Mutating a nanobody against the penicillinase repressor

The target was the bacterial penicillinase repressor: MPKRLDRQLTDLELELMQLVWRLGECTIRDVYEALPQGRDLAYTTVATMIKILEQKGAVTCQKKDRAITVKPRIERSQYESASLRHLNERVFQGDATTMVTRLLDESELTVEELKSLRKLLDERLRS

The starting nanobody, numbered sequentially along its chain, was: QVQLQESGGGLVEAGGSLRLSCLGSGLISDFIDMGWFRQAPGKEREFVASILTVDGSTNYADSVKGRFTISRDNAKNTVYLQMSSLKPEDTAVYYCAGEYFLGDRVWGQGTQVTVSS

Predicted structure:
Amino acid sequence: MPKRLDRQLTDLELELMQLVWRLGECTIRDVYEALPQGRDLAYTTVATMIKILEQKGAVTCQKKDRAITVKPRIERSQYESASLRHLNERVFQGDATTMVTRLLDESELTVEELKSLRKLLDERLRS
Amino acid sequence: QVQLQESGGGLVEAGGSLRLSCLGSGLISDFIDMGWFRQAPGKEREFVASILTVDGSTNYADSVKGRFTISRDNAKNTVYLQMSSLKPEDTAVYYCAGEYFLGDRVWGQGTQVTVSS
Repeated sequence: MPKRLDRQLTDLELELMQLVWRLGECTIRDVYEALPQGRDLAYTTVATMIKILEQKGAVTCQKKDRAITVKPRIERSQYESASLRHLNERVFQGDATTMVTRLLDESELTVEELKSLRKLLDERLRS
Repeated sequence: QVQLQESGGGLVEAGGSLRLSCLGSGLISDFIDMGWFRQAPGKEREFVASILTVDGSTNYADSVKGRFTISRDNAKNTVYLQMSSLKPEDTAVYYCAGEYFLGDRVWGQGTQVTVSS
């Protein structure tokens, strides 16, 4: 029976998870070498963070020969949807209309972007 | 919150087969993991089978390996449990469950499966 851990990713964990999503199946060395130029992060720290991502269920790790292979266990879209759902519940008390309104108010959307959003709303109303 | 609705339960003779379905009111592809649990009278709810969304890998309780198959049809937004070689010991209420990366596990209301000898 799986234990429920606090799975919310810290900024550093998410930074590394973004690399894993981009790389797909990779090694811990691959993740370390994919860090942006000038990112001051030790290899051992990357390895520790990848283990934390595995403990949170974000990646699957498998030892193969002398390397640890890492692959995503969740899709980026699943993390996005779960995060929005969690934010809606925790901060906006389930009021999605307020959440969307805040996002629109804080965004500098072009007329073209607004028309695209209206099209999406129209499609949902017809369903 | 996505709602899950099971169907397909009923009475079946030992050795028979049933197919359970679990339909989501929202996209089941947003769950990282979906599965089936069961609860017999007077017993705790126990794991039966699960399917991981990212790669379709499955996991089964030892008691059902080789007899039950979990599958998912994203186009129909449905998860299935194909049960074969049913035994009286499989008699239980079967629950569908879905797990988001964050938040609580989502449960259906359950469907009764009764296996007669």

All structures and binding effects here were predicted by a model, and experiments might show something different.

The first candidate carried the binder mutation I32H, in CDR1, and predicted binding was weaker. Isoleucine had rested against the target's I74 and Q78. Histidine kept I74 and made a hydrogen bond to the target's R7, but let go of Q78. Perhaps that bond did not repay the cost of putting a polar ring beside a hydrophobic side chain. The starting design remained the current lead.

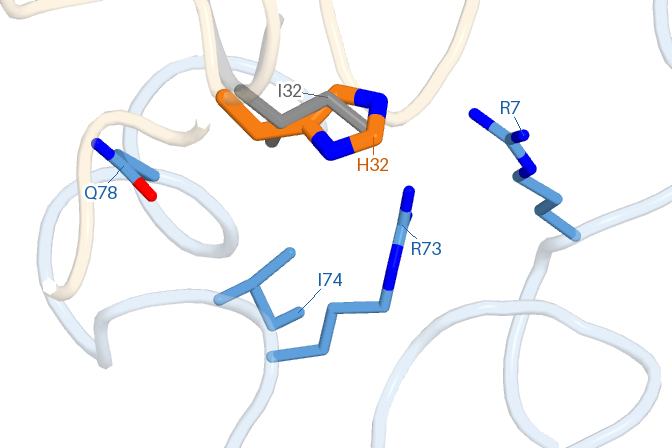
I32H is shown with the old side chain in gray, the new one in orange, and target residues R7, R73, I74 and Q78 in blue. The close-ups each come from a single predicted structure, whose polar contacts are dashed; the description keeps to bonds found in a majority of the models.

With V54A, in CDR2, the modelled interface deteriorated. Both valine and alanine lay against the target's R73, so the contacts alone did not explain the result. Alanine may simply have covered less of the arginine's long carbon chain.

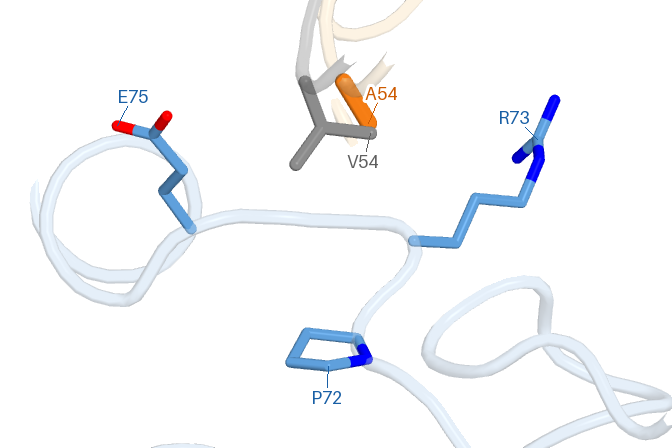
V54A is shown beside target residues P72, R73 and E75.

Next came F31L+I32V, in CDR1, and the modelled interaction got stronger. Position 31 kept its backbone hydrogen bond to the target's Q78, while V32 touched Q78 but no longer I74. Elsewhere, the binder's D30 gained a hydrogen bond to target S77, and its F47 and Y100 met target M1 and S81, although its E99 and F101 lost their polar links to target R7. Neither mutation could be credited alone, and both went forward in the current lead.

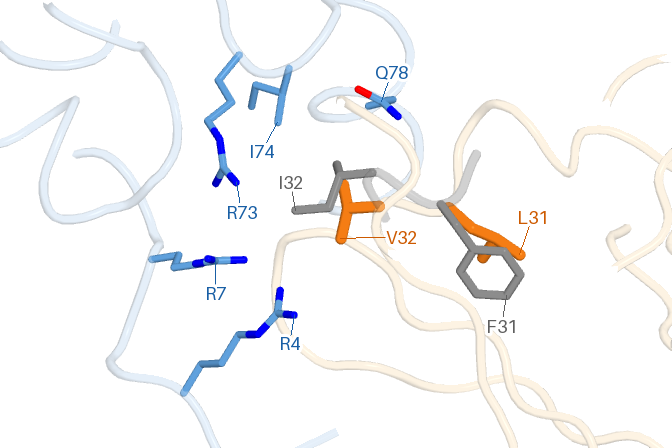
F31L+I32V is shown with target residues R4, R7, R73, I74 and Q78.

In CDR3, L102V made predicted binding weaker. Leucine had stretched across the target's R7, Q8, A82 and H86, whereas valine reached only Q8 and H86. Since both are hydrophobic, the likely problem was shape: valine is shorter and branches close to the backbone.

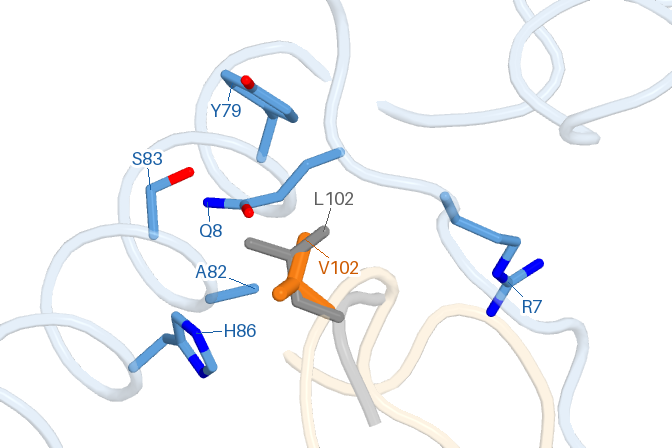
L102V is shown among target residues R7, Q8, Y79, A82, S83 and H86.

Further along CDR3, D104R+R105F caused the modelled interface to deteriorate. The binder's D104 had touched target R85 and hydrogen-bonded to H86; arginine instead formed a salt bridge with target E89. Position 105 traded a backbone hydrogen bond to target R85 for contact with M1. The new salt bridge apparently did not cover the losses, though the two mutations could not be judged separately.

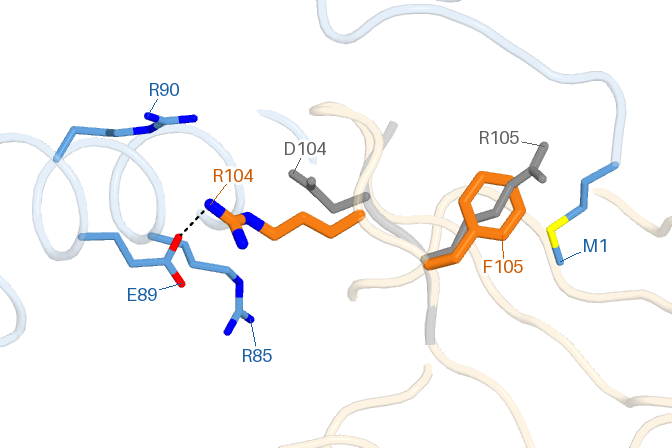
D104R+R105F is shown with target residues M1, R85, E89 and R90, the old binder laid onto the new pose.

The candidate S29K+L102T gave a weaker modelled interaction. Lysine preserved the backbone hydrogen bond from position 29 to the target's Q78. Threonine at 102 kept target A82 and H86 but lost R7 and Q8. This echoed valine and suggested again that a short, branched residue could not span the site, although S29K may have contributed.

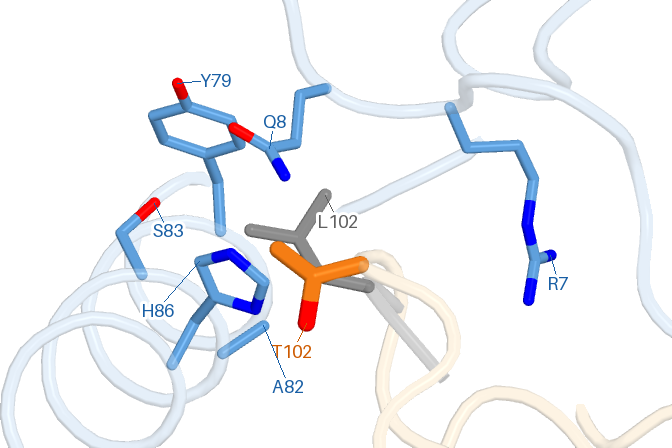
L102T is shown among target residues R7, Q8, Y79, A82, S83 and H86.

For V54A+Y100R, predicted binding was weaker. Alanine only grazed the target's R73 and E75. In CDR3, Y100 had lain along the target helix at S81, A82 and R85, and arginine retained only R85, bringing two positive charges together. Repulsion was a plausible cost, but V54A had already been unfavorable by itself.

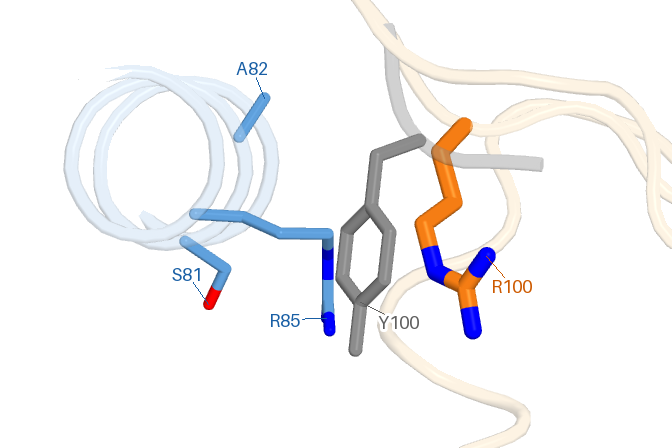
Y100R is shown beside target residues S81, A82 and R85.

The charge reversal R105D improved the modelled interface. Arginine had made a backbone hydrogen bond to the target's R85, while aspartate had no lasting contact at all. The pose shifted, bringing the binder's V32 against target R73 and I74 and its L52 against R73, while its D30 lost hydrogen bonds to target S77 and S81. A more negative binder may have suited this arginine-rich surface, though no direct contact of D105 explained the gain. R105D joined the current lead.

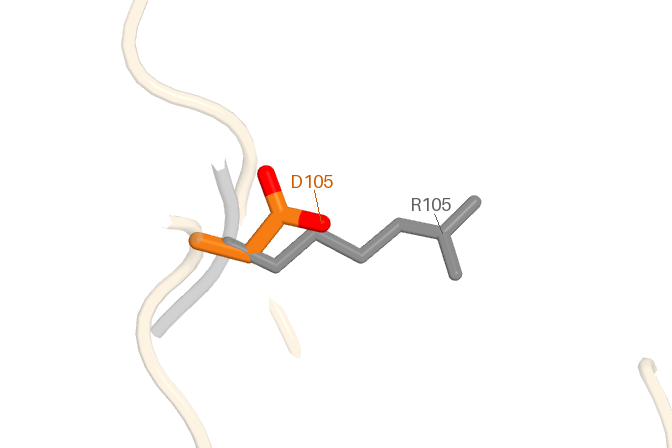
R105D is shown with the old binder laid onto the new pose and no target residue close enough to draw.

With L102M, predicted binding was about the same. Methionine kept leucine's contacts with the target's R7, Q8, A82 and S83 and added Y79, while giving up H86 and a backbone hydrogen bond to R85. A long, flexible hydrophobic chain seemed a fair substitute here. The current lead kept its leucine.

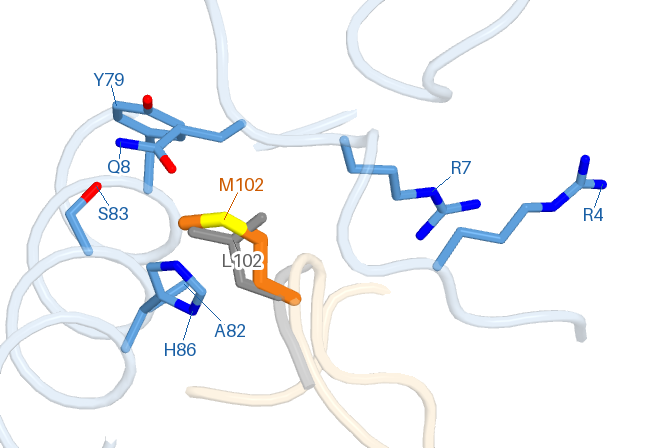
L102M is shown among target residues including R7, Q8, Y79, A82 and S83.

Back in CDR1, D30Y made the modelled interaction weaker. Aspartate had only brushed the target's Q78 and S81. Tyrosine settled against S81, and the binder's D104 gained a backbone hydrogen bond to target R85. These gains did not account for the outcome; removing a negative charge near a positive surface may have mattered more.

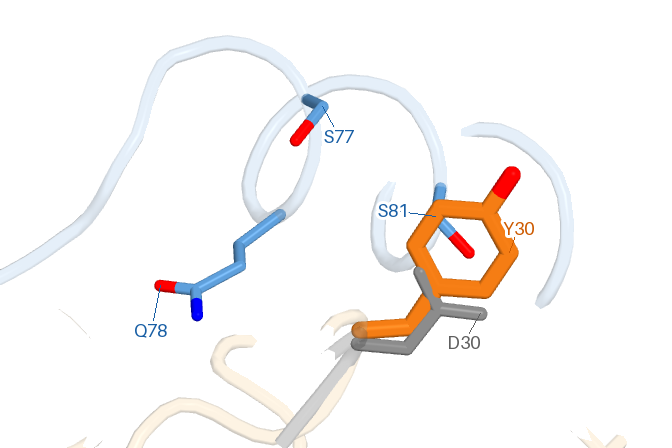
D30Y is shown beside target residues S77, Q78 and S81.

At the neighboring position, L31V led the modelled interface to deteriorate. The backbone hydrogen bond to the target's Q78 was present before and after, so the contacts offered no explanation. One possibility was that valine supported the shape of the loop less well.

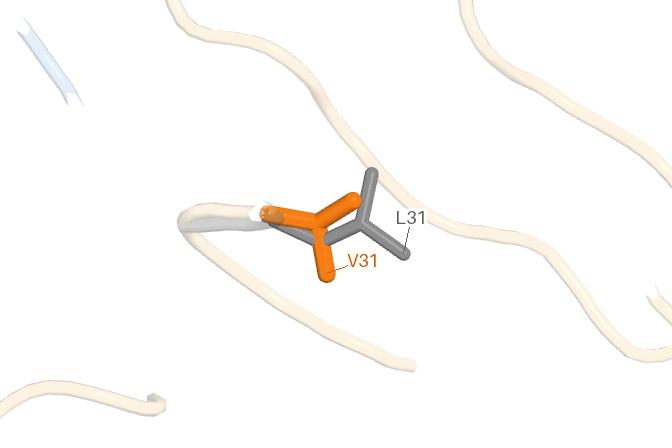
L31V is shown with no target residue close enough to draw.

Then came S29K+V32F, and predicted binding was far weaker. Position 29 still bonded to the target's Q78 through its backbone. Phenylalanine kept valine's contacts with target R73 and I74 and added R7, but the binder lost the hydrogen bond from L31 to target Q78 and the salt bridge from E99 to target R73. The large ring probably crowded its neighbors, although S29K was never tested alone.

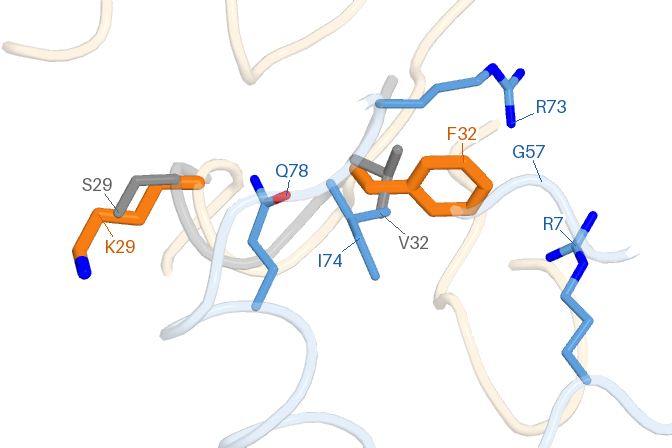
S29K+V32F is shown with target residues R7, G57, R73, I74 and Q78.

The pair S29L+L31V weakened the modelled interaction. Both positions held their backbone hydrogen bonds to the target's Q78, but the binder's V32 slipped off target R73. Because L31V had been unfavorable alone, this candidate said little about leucine at 29.

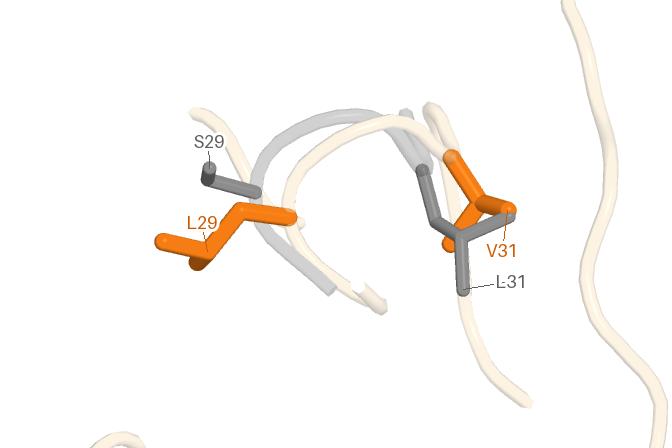
S29L+L31V is shown with no target residue near enough to appear.

With L102M+G103D, predicted binding was stronger. Methionine again held the target's R7, Q8, A82 and S83 while releasing H86 and the backbone bond to R85. Glycine at 103 had scarcely reached target R85, whereas aspartate formed a salt bridge with it. Since L102M alone had made little difference on the same background, the gain most likely came from G103D and its charge pairing. Both mutations entered the current lead.

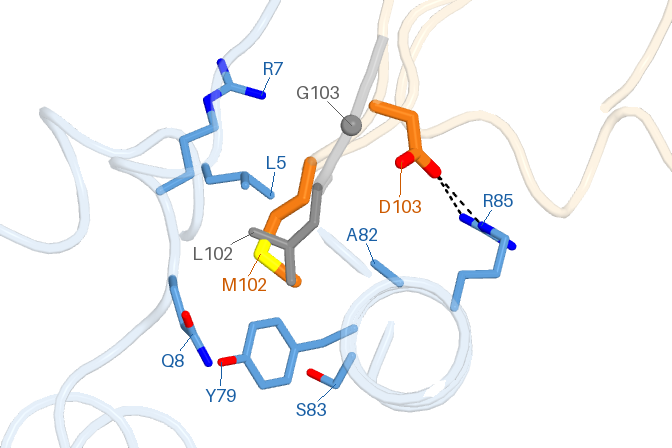
L102M+G103D is shown with target residues including R7, Q8, A82, S83 and R85.

Under V54W+M102Q, the modelled interface deteriorated. Tryptophan kept the target's P72 and E75 and reached W21, but left R73 and I74. Glutamine hydrogen-bonded to the backbone of target R7 and lost Q8, A82 and S83, while the binder's F101 lost its own backbone bond to R7. Length without hydrophobic character seemed insufficient at 102, though either mutation could have been responsible.

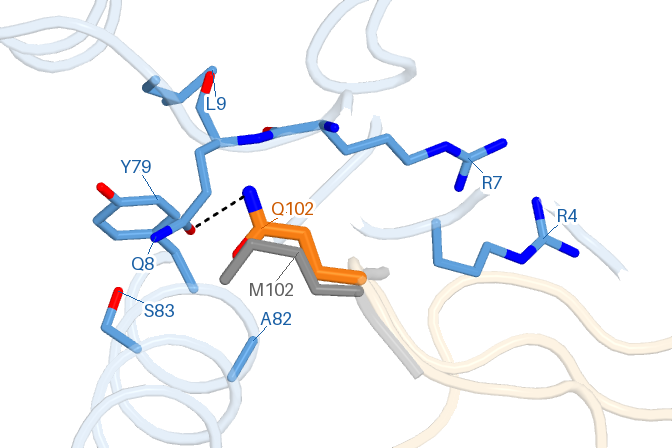
M102Q is shown among target residues including R7, Q8, A82 and S83.

The candidate Y100M+D103N had a weaker modelled interaction. Methionine lay against the target's R85, as tyrosine had, while asparagine turned the salt bridge with R85 into a hydrogen bond. The binder's D30 picked up a salt bridge to R85, but its V54 lost target P72 and I74, and its F101 lost the bond to target R7. The result fitted a preference for negative charge at 103, without isolating it.

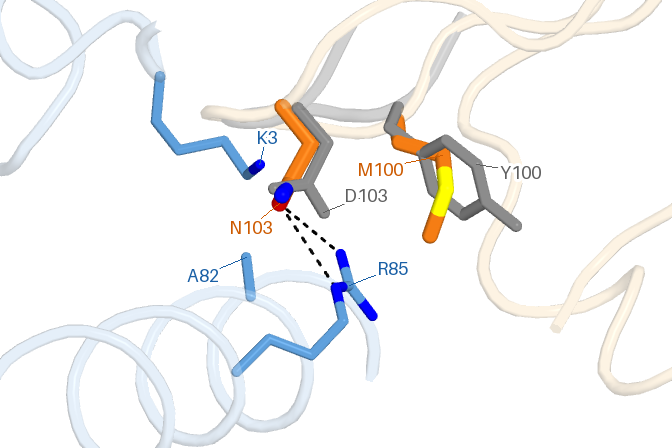
Y100M+D103N is shown with target residues K3, A82 and R85.

The best design overall carried F31L+I32V+L102M+G103D+R105D. Its predicted binding was far stronger than that of the starting nanobody, and its interface was modelled with confidence. Its sequence was: QVQLQESGGGLVEAGGSLRLSCLGSGLISDLVDMGWFRQAPGKEREFVASILTVDGSTNYADSVKGRFTISRDNAKNTVYLQMSSLKPEDTAVYYCAGEYFMDDDVWGQGTQVTVSS

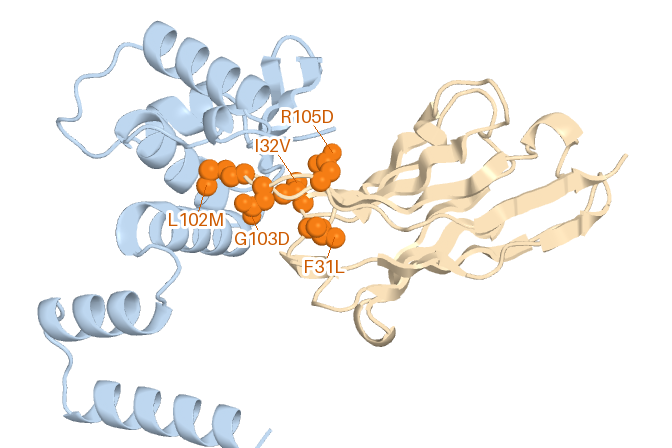
The whole final complex is shown with the target in pale blue, the binder in pale orange, and side chains that differ from the start as orange spheres.

Taken together, the predictions favored a binder that met this target's positive charges with acidic side chains. The binder's D33 paired with target R73, its D55 with K71, its E99 with R7 and R73, and its D103 with R85. Aspartate was also preferred to arginine at binder position 105, even without a direct partner.

Alongside those charges, the predictions favored well-fitted hydrophobic residues. The binder's F101, never mutated, nestled among target R7, K56, G57, A58, I74 and Y79, and its Y100 lay against target R85. Binder position 102 did best with leucine or methionine, long enough to link target R7 and Q8 to the helix at A82. Valines at binder positions 32 and 54, with L52, covered the target loop around R73, while the backbones of binder S29 and L31 held target Q78.

The changes to avoid in the binder, by these predictions, were shortening 54 or 102, placing valine at 31 or tyrosine at 30, and putting a ring at 32. Evidence from paired mutations also argued, less firmly, against polar residues at 102, arginine at 100 or 104, and neutralizing 103.